# Substitutions in an antibody Fv against a Xanthomonadales surface protein

The target is an RT0821/Lpp0805 family surface protein from Xanthomonadales.

Target sequence: MGNHVYKKHAKSEYEKDAAQRALNQGASGQKITWSDPRTNEAGYFVALNTKRMSDGRVCRDFRRGLSVGGESVDETTGTACKKSNGQWDVG

Starting Fv, with each chain numbered sequentially: VH: QITLKESGPTLVKPTQTLTLTCTFSGFSKSSTLYEISWIRQPPGKALEWLALIDYESESFNNPSLKSRLTVTKDTSKNQVVLTMTNMDPVDTATYYCAREDFLGALEYWGQGTLVTVSS VL: DIQMTQSPSSLSTSVGDRVTITCRASQGINAQLAWYQQKPGKAPKLLIYEASILQSGVASRFSGSGSGTDFTFTISSLQPEDVATYFCQQHFITPYTFGQGTKLEIK

Structure prediction before any mutation:
């Protein structure tokens, strides 16, 4: 079982920025990379399918990966929904 | 030792489809985090990134060429294949395959193969 | 797409001189920038990634700096074997894009 680096206590601001940029782009499938020189973390975010939920929310599937220290990436998938303030709730 | 090598035709006529194969070896037995990109360079001109295929076999194509490009991977043969339709003389270039570790910087390159498109 | 504008397009200088090449992105790319060296008839060689991190096996006279949109590549003391064309590349968002190159020659 791998270590999930996406635990809630400390996400890089560079990862948060990459996620918002990826989810706001018009076309699915662009890969956005990021790195955080202070933590030696790096990763990517890929926005996938956009869908409208029955309650009216706009949601988007995504894939993300995180690497710490240049080792293997911990890859996860998920769904983010757009909040009323215009930002995406990625989790 | 990590190596990549491009193979395929060196002369193609206009409107034909180009198929290039990238054969790679020496990738670490413990590493699965690699992506293969295709890049081209017209003689004397800038590099142009064409496409990549990631370690999950998802492909990402340059939008300026996306209807012409297909990239596939055969992990069992250590090969990635680029197909580019409707070739034109402006597509004359050296074609490279290259590897990166998912961050997009291209750390290992093949030697390149010049593809000339002419009647 | 993010446009990469490189300056100068060519440069002729002497062994031992300090060389500076700049690269500007049309949008912010954080530090996701690489520098390559390409000698005639050869594939590019990665020198620097993440704007400033030297690739393993690359001589310490090469360095890079910058973030956001403005980036600089430096050779602290030019050597004869450094005659080549140098390219920047953003690796922030696909499609990845390259500068047009800087041809470096020795007087």
């Amino acid at each position: 079982m791998g270590n999930h680096v996406y635990k809630k206590h400390a996400k890089s601001e560079y990862e948060k920025d990459a996620a918002q940029r990826a989810l706001n782009q018009g076309a699915s499938g662009q890969k956005i990379t990021w790195s955080d020189p202070r933590t030696n973390e790096a990763g990517y975010f890929v926005a996938l399918n956009t869908k409208r939920m029955s309650d009216g929310r706009v949601c988007r599937d995504f894939r993300r990966g995180l690497s710490v220290g240049g080792e293997s990436v911990d890859e996860t998938t998920g769904t983010a929904c757009k909040k009323s303030n215009g930002q995406w709730d990625v989790g | 030792q990590i190596t990549l090598k491009e193979s395929g035709p060196t002369l193609v006529k206009p409107t034909q489809t180009l198929t290039l194969t990238c054969t790679f070896s020496g990738f670490s037995k413990s590493s699965t985090l690699y992506e293969i990109s295709w890049i081209r360079q017209p003689p004397g001109k800038a590099l142009e990134w064409l496409a990549l295929i990631d370690y999950e076999s998802e492909s990402f194509n340059n939008p300026s060429l996306k209807s012409r490009l297909t990239v596939t991977k055969d992990t069992s043969k250590n090969q990635v294949v680029l197909t580019m339709t409707n070739m034109d003389p402006v597509d004359t270039a050296t074609y490279y395959c290259a590897r990166e570790d998912f961050l997009g910087a291209l750390e290992y390159w093949g030697q390149g193969t010049l593809v000339t498109v002419s009647s | 797409d993010i446009q990469m504008t490189q300056s100068p397009s060519s440069l002729s200088t002497s062994v031992g001189d300090r060389v500076t090449i700049t690269c500007r992105a049309s949008q912010g790319i954080n530090a996701q920038l690489a520098w390559y060296q390409q000698k005639p008839g050869k594939a590019p060689k990665l020198l620097i990634y993440e704007a400033s991190i030297l690739q393993s096996g690359v001589a310490s006279r090469f360095s890079g700096s910058g973030s956001g949109t403005d980036f600089t590549f430096t050779i602290s003391s030019l050597q004869p074997e450094d005659v080549a064309t140098y390219f920047c590349q953003q690796h922030f968002i696909t499609p990845y894009t390259f500068g047009q190159g800087t041809k470096l020659e020795i007087k």

All structures and outcomes here are computed rather than measured, with each substitution judged by how a structure prediction model scores the interface.

## Step 1: light-chain I93→Q

The starting Fv is the first parent. Its light-chain I93, in CDR-L3, rests against target Q30 and I32. Substituting glutamine is predicted to diminish binding, so the parent stays. The variant cannot be placed reliably on the target, leaving its contacts unknown. A polar amide may be a poorer neighbor for the hydrophobic target I32.

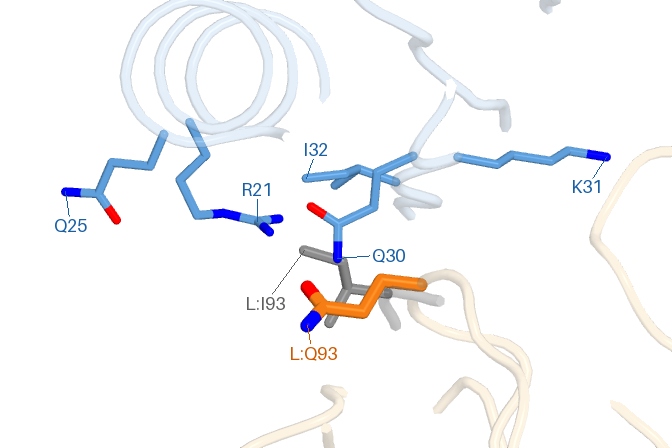
Light-chain I93→Q, with the old side chain in gray, the new one in orange, and target R21, Q25, Q30, K31 and I32 in blue. In every panel, a dashed line is a polar contact in that particular model; only those that persist from model to model count as bonds in the text.

## Step 2: heavy-chain E56→D

In CDR-H2, heavy-chain E56 lies near another negative charge, target E75. Aspartate shortens the side chain by one carbon. The variant is inferior by the score and is dropped. Its binding geometry is uncertain, so contacts cannot explain the decline, although aspartate does retain the charge that could repel the target.

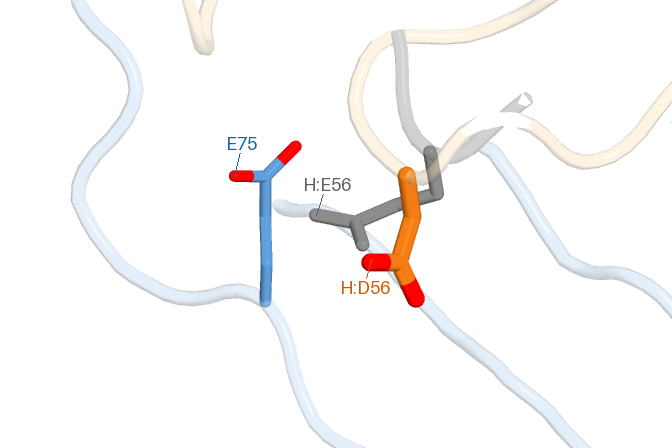
Heavy-chain E56→D, shown with target E75.

## Step 3: heavy-chain E56→D and light-chain F92→V

Heavy-chain E56→D, near target E75, is now paired with light-chain F92→V in CDR-L3. The phenylalanine lies against target R21 and I32, and its backbone hydrogen-bonds to that of target T33. The pair is predicted to diminish binding and is not kept. No dependable complex emerges. Valine may be too small to replace the ring, but the aspartate was already unfavorable alone.

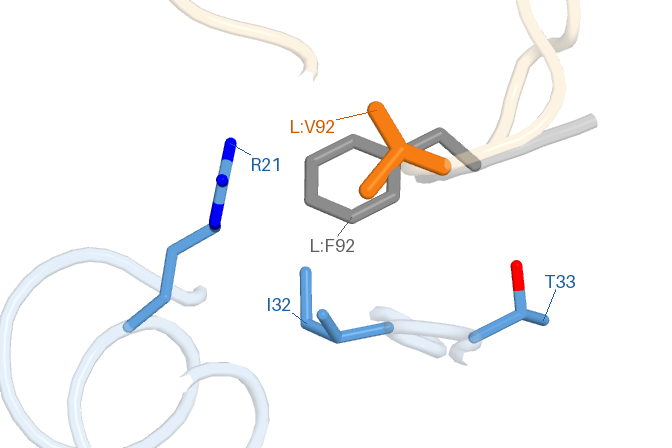
Light-chain F92→V, shown with target R21, I32 and T33.

## Step 4: light-chain T94→Y

Light-chain T94, in CDR-L3, hydrogen-bonds through its backbone to target Q30, and through both backbone and side chain to the backbone of target K31. Tyrosine here is inferior by the score, and threonine remains. The model finds no trustworthy placement for the variant. Plausibly, the ring holds its hydroxyl too far out to reproduce threonine's bond.

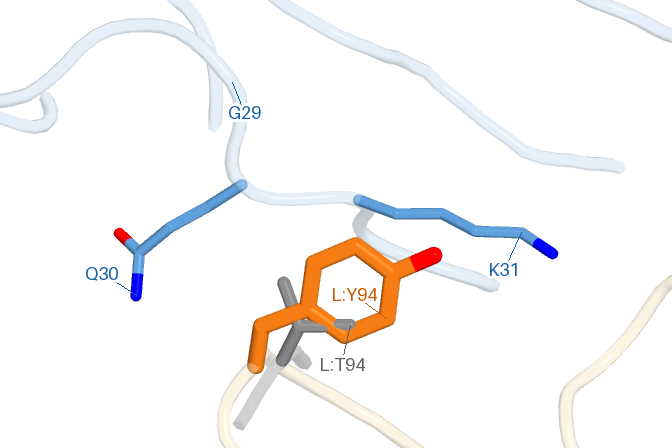
Light-chain T94→Y, superimposed on the parent's pose, with target G29, Q30 and K31.

## Step 5: light-chain A31→F

Light-chain A31, in CDR-L1, has no consistent contact with the target. Replacing it with phenylalanine is predicted to boost binding, and the variant becomes the parent. The ring settles against target Y14 and P37, while light-chain Q32 gains a hydrogen bond to the backbone of target S35. Aromatic side chains pack well against tyrosine and proline, so the gain probably comes from covering surface beyond alanine's reach.

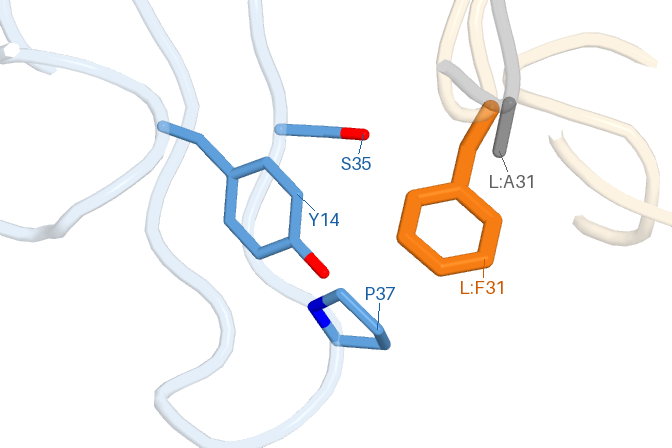
Light-chain A31→F, shown with target Y14, S35 and P37.

## Step 6: light-chain T94→Q

Light-chain T94, with its hydrogen bonds to target Q30 and K31, now becomes glutamine. By the score the result is superior, and it is carried forward. Glutamine preserves those bonds and also packs against target K31. Elsewhere, heavy-chain F60 trades target V46 for Q30, and heavy-chain E100 loses its salt bridge to target K31. A longer, flexible polar side chain seems to add enough packing to outweigh that loss.

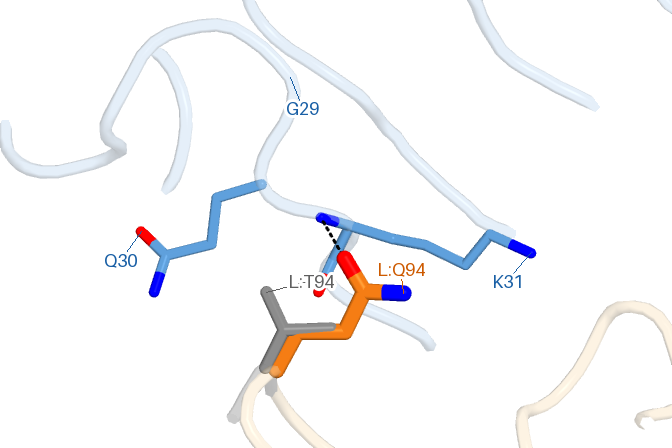
Light-chain T94→Q, shown with target G29, Q30 and K31.

## Step 7: heavy-chain F102→M and light-chain F31→S

Heavy-chain F102, in CDR-H3, covers target A42, G43, Y44, S67 and V73, and its backbone bonds to target K31. It becomes methionine, while light-chain F31, against target Y14 and P37, becomes serine. Together they are predicted to diminish binding sharply, so both rings stay.

Methionine keeps the backbone bond and the contact with target Y44, but shifts toward target G65, L66, S72 and E75. Serine makes no lasting contact. Other contacts rearrange, and heavy-chain Y55 loses its bond to target E75. Lost aromatic packing is a likely cause, though neither site can be singled out.

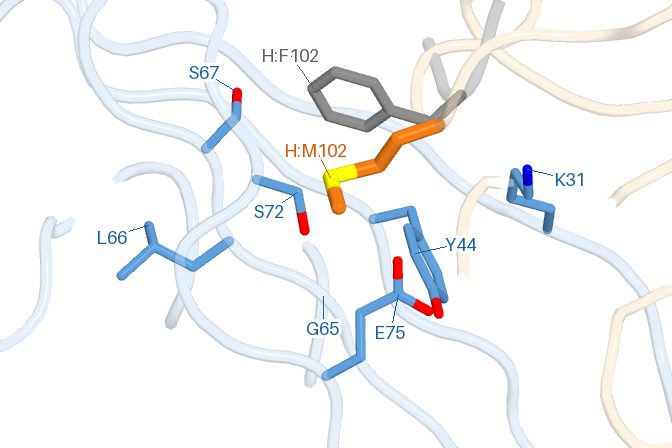
Heavy-chain F102→M, shown with target K31, Y44, G65, L66, S67, S72 and E75.

## Step 8: light-chain Q94→S

Serine replaces light-chain Q94, which bonds to target Q30 and K31 and packs against the latter. This variant is far inferior by the score and is set aside. Its position on the target is unresolved. Serine has a hydroxyl, as threonine does, but may be too small to supply glutamine's packing.

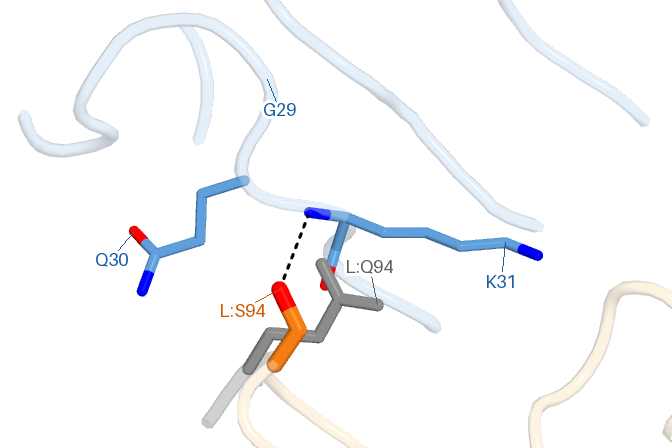
Light-chain Q94→S, shown with target G29, Q30 and K31.

## Step 9: heavy-chain E58→I

Heavy-chain E58, in CDR-H2, has no stable partner on the target. Isoleucine in its place is predicted to boost binding and joins the parent. It only grazes target G29, L48 and R63, and heavy-chain F102 loses contact with target A42. These small changes do not readily explain the gain, though a nonpolar side chain may suit the neighborhood of target L48.

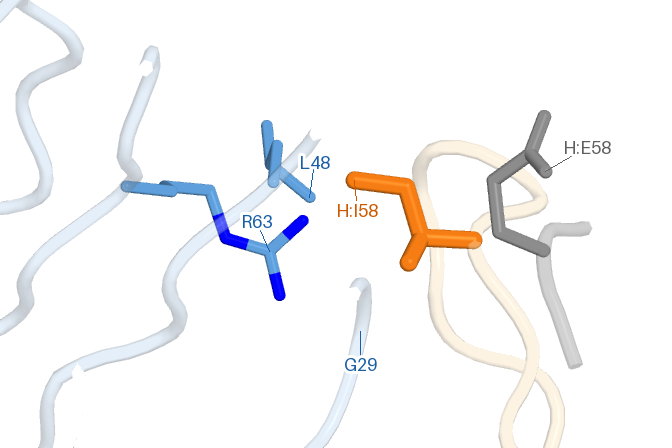
Heavy-chain E58→I, shown with target G29, L48 and R63.

## Step 10: light-chain N30→Q and F92→N

Light-chain N30, which touches target Y14 from CDR-L1, becomes glutamine. Light-chain F92, against target R21 and I32, becomes asparagine. The combination is inferior by the score, leaving the parent unchanged.

The glutamine still meets target Y14. The asparagine adds hydrogen bonds to target T33 but gives up the ring's packing. Nearby, light-chain F31 leaves target Y14, light-chain I93 leaves target Q30, and light-chain Q32 loses its bond to the target S35 backbone. The added bonds apparently cannot offset these losses, although the two substitutions' effects are not separable.

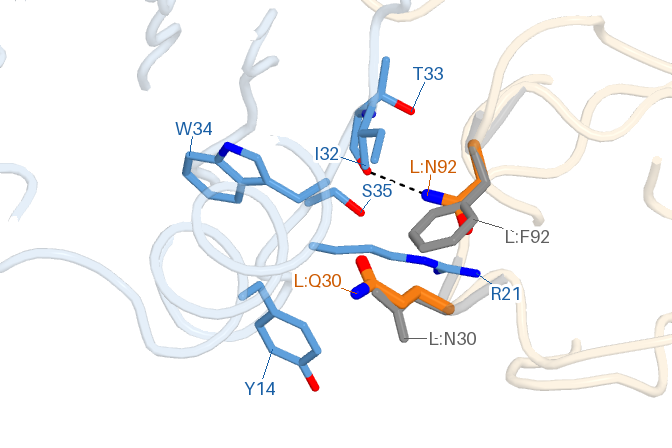
Light-chain F92→N and N30→Q, shown with target Y14, R21, I32, T33, W34 and S35.

## Step 11: heavy-chain D54→S and light-chain Y96→T

Heavy-chain D54, in CDR-H2, forms a salt bridge with target R63, and light-chain Y96, in CDR-L3, brushes target K31 and T33. Changing them to serine and threonine, respectively, is predicted to diminish binding greatly. Neither is retained.

Serine scarcely reaches target R63, and threonine has no persistent contact. Heavy-chain F102 shifts, heavy-chain Y55 loses its bond to target E75, and light-chain F31 leaves target Y14. The missing salt bridge is a plausible cause, but removing the tyrosine could also unsettle the loops.

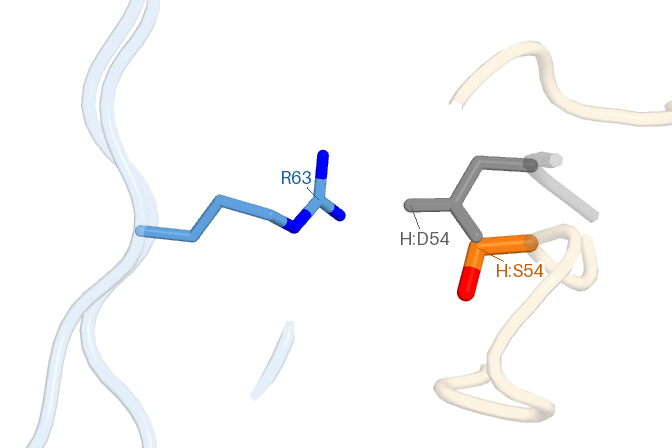
Heavy-chain D54→S, shown with target R63.

## Step 12: heavy-chain D101→T and light-chain E50→Q

Heavy-chain D101, in CDR-H3, is in marginal contact with target K31 and becomes threonine. Light-chain E50, in CDR-L2, rests on target S35 and becomes glutamine. The pair is superior by the score and gives the new parent.

Threonine remains at the fringe of target K31, while glutamine keeps its packing and adds a hydrogen bond to target S35. That bond or the removal of two negative charges may help, but neither substitution is tested alone.

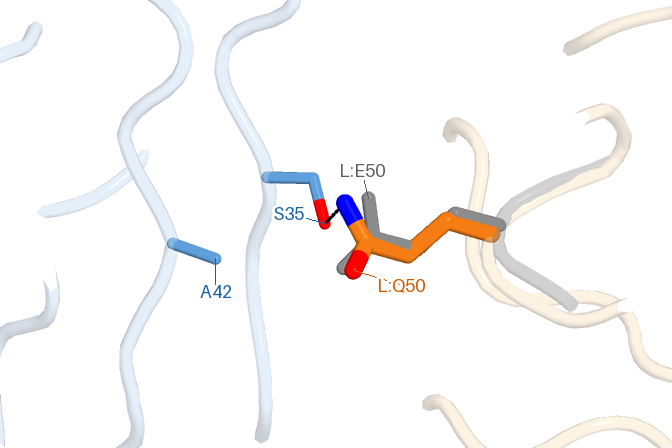
Light-chain E50→Q, shown with target S35 and A42.

## Step 13: light-chain Q94→D

Light-chain Q94, still bonded to target Q30 and K31, is exchanged for aspartate. The substitution is predicted to diminish binding substantially and is discarded. Aspartate packs against target Q30 instead of K31, the backbone-to-backbone bond with target K31 disappears, and heavy-chain F60 loses target Q30. No salt bridge forms despite the nearby lysine, suggesting that reach and geometry matter more here than opposite charge.

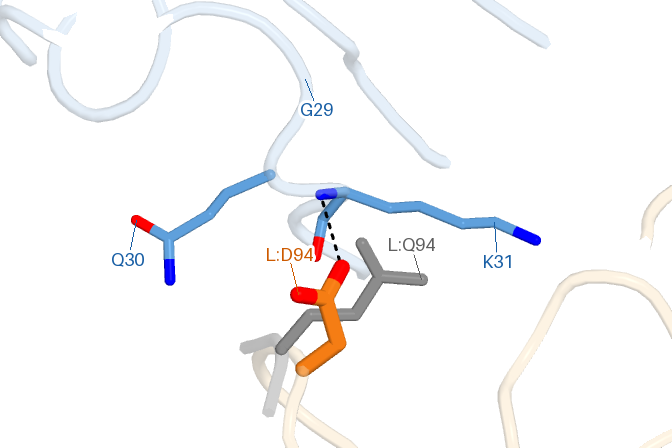
Light-chain Q94→D, shown with target G29, Q30 and K31.

## Step 14: light-chain Q94→Y

Tyrosine is tried in the current parent, replacing light-chain Q94 and its grip on target Q30 and K31. By the score it is far inferior, so glutamine stays. Tyrosine packs against both residues and keeps the backbone bond to target Q30, but both hydrogen bonds to the target K31 backbone vanish. Extra packing appears to be no substitute for them.

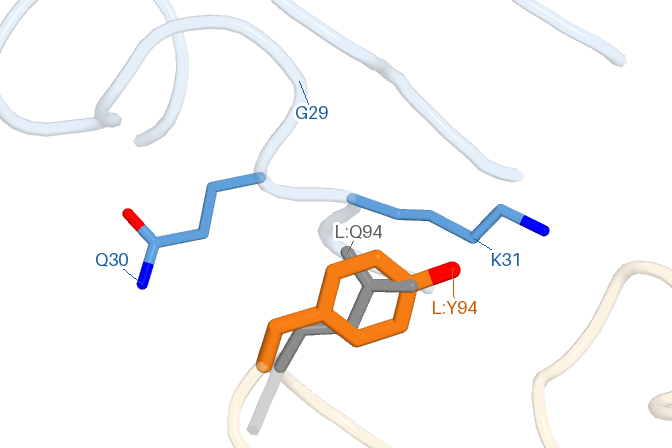
Light-chain Q94→Y, shown with target G29, Q30 and K31.

## Step 15: light-chain F31→R

Arginine replaces light-chain F31, whose ring lies against target Y14 and P37. Predicted binding is essentially unchanged, and the parent is retained. Arginine keeps the contact with target P37 but not Y14, and light-chain Q50 loses its hydrogen bond to target S35. A side chain long enough to reach the proline may be sufficient here, even without a ring.

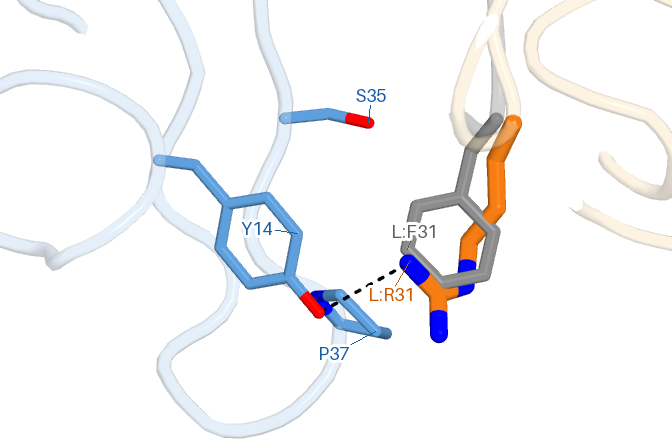
Light-chain F31→R, shown with target Y14, S35 and P37.

## The resulting design

The best design is the parent from step 12, far superior to the start by the score and with a confidently predicted interface. It carries heavy-chain E58→I and D101→T, and light-chain A31→F, E50→Q and T94→Q.

Final sequence: VH: QITLKESGPTLVKPTQTLTLTCTFSGFSKSSTLYEISWIRQPPGKALEWLALIDYESISFNNPSLKSRLTVTKDTSKNQVVLTMTNMDPVDTATYYCARETFLGALEYWGQGTLVTVSS VL: DIQMTQSPSSLSTSVGDRVTITCRASQGINFQLAWYQQKPGKAPKLLIYQASILQSGVASRFSGSGSGTDFTFTISSLQPEDVATYFCQQHFIQPYTFGQGTKLEIK

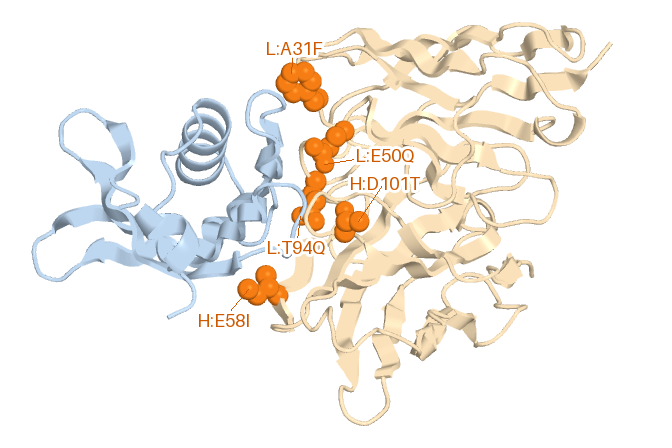
The whole final complex, with the target in pale blue, the binder in pale orange, and side chains that differ from the start as orange spheres.

## What this target wants from a binder

The predictions favor a CDR-L3 that hydrogen-bonds along target Q30 to T33, with hydrophobic light-chain F92 and I93 covering target I32. At light-chain position 94, glutamine does best, probably because it packs against target K31 while preserving both bonds to its backbone. Threonine is next, and serine, aspartate and tyrosine are best avoided.

Light-chain position 31 favors a large side chain that reaches target P37, either phenylalanine or arginine. Beside it, light-chain Q32 bonds to target T33 and S35. Neutral light-chain Q50 and heavy-chain T101 are favored as a pair, and isoleucine is preferred to glutamate at heavy-chain position 58.

The favored design also keeps aromatic heavy-chain F102 against target G43 and Y44, heavy-chain Y55 bonded to target E75, and acidic heavy-chain E35 and D54 paired with target K31 and R63, respectively. The predictions discourage shortening heavy-chain E56 to aspartate or putting glutamine at light-chain position 93. They also discourage the tested replacements of heavy-chain D54 and F102 and light-chain F92 and Y96, though that evidence comes only from paired substitutions.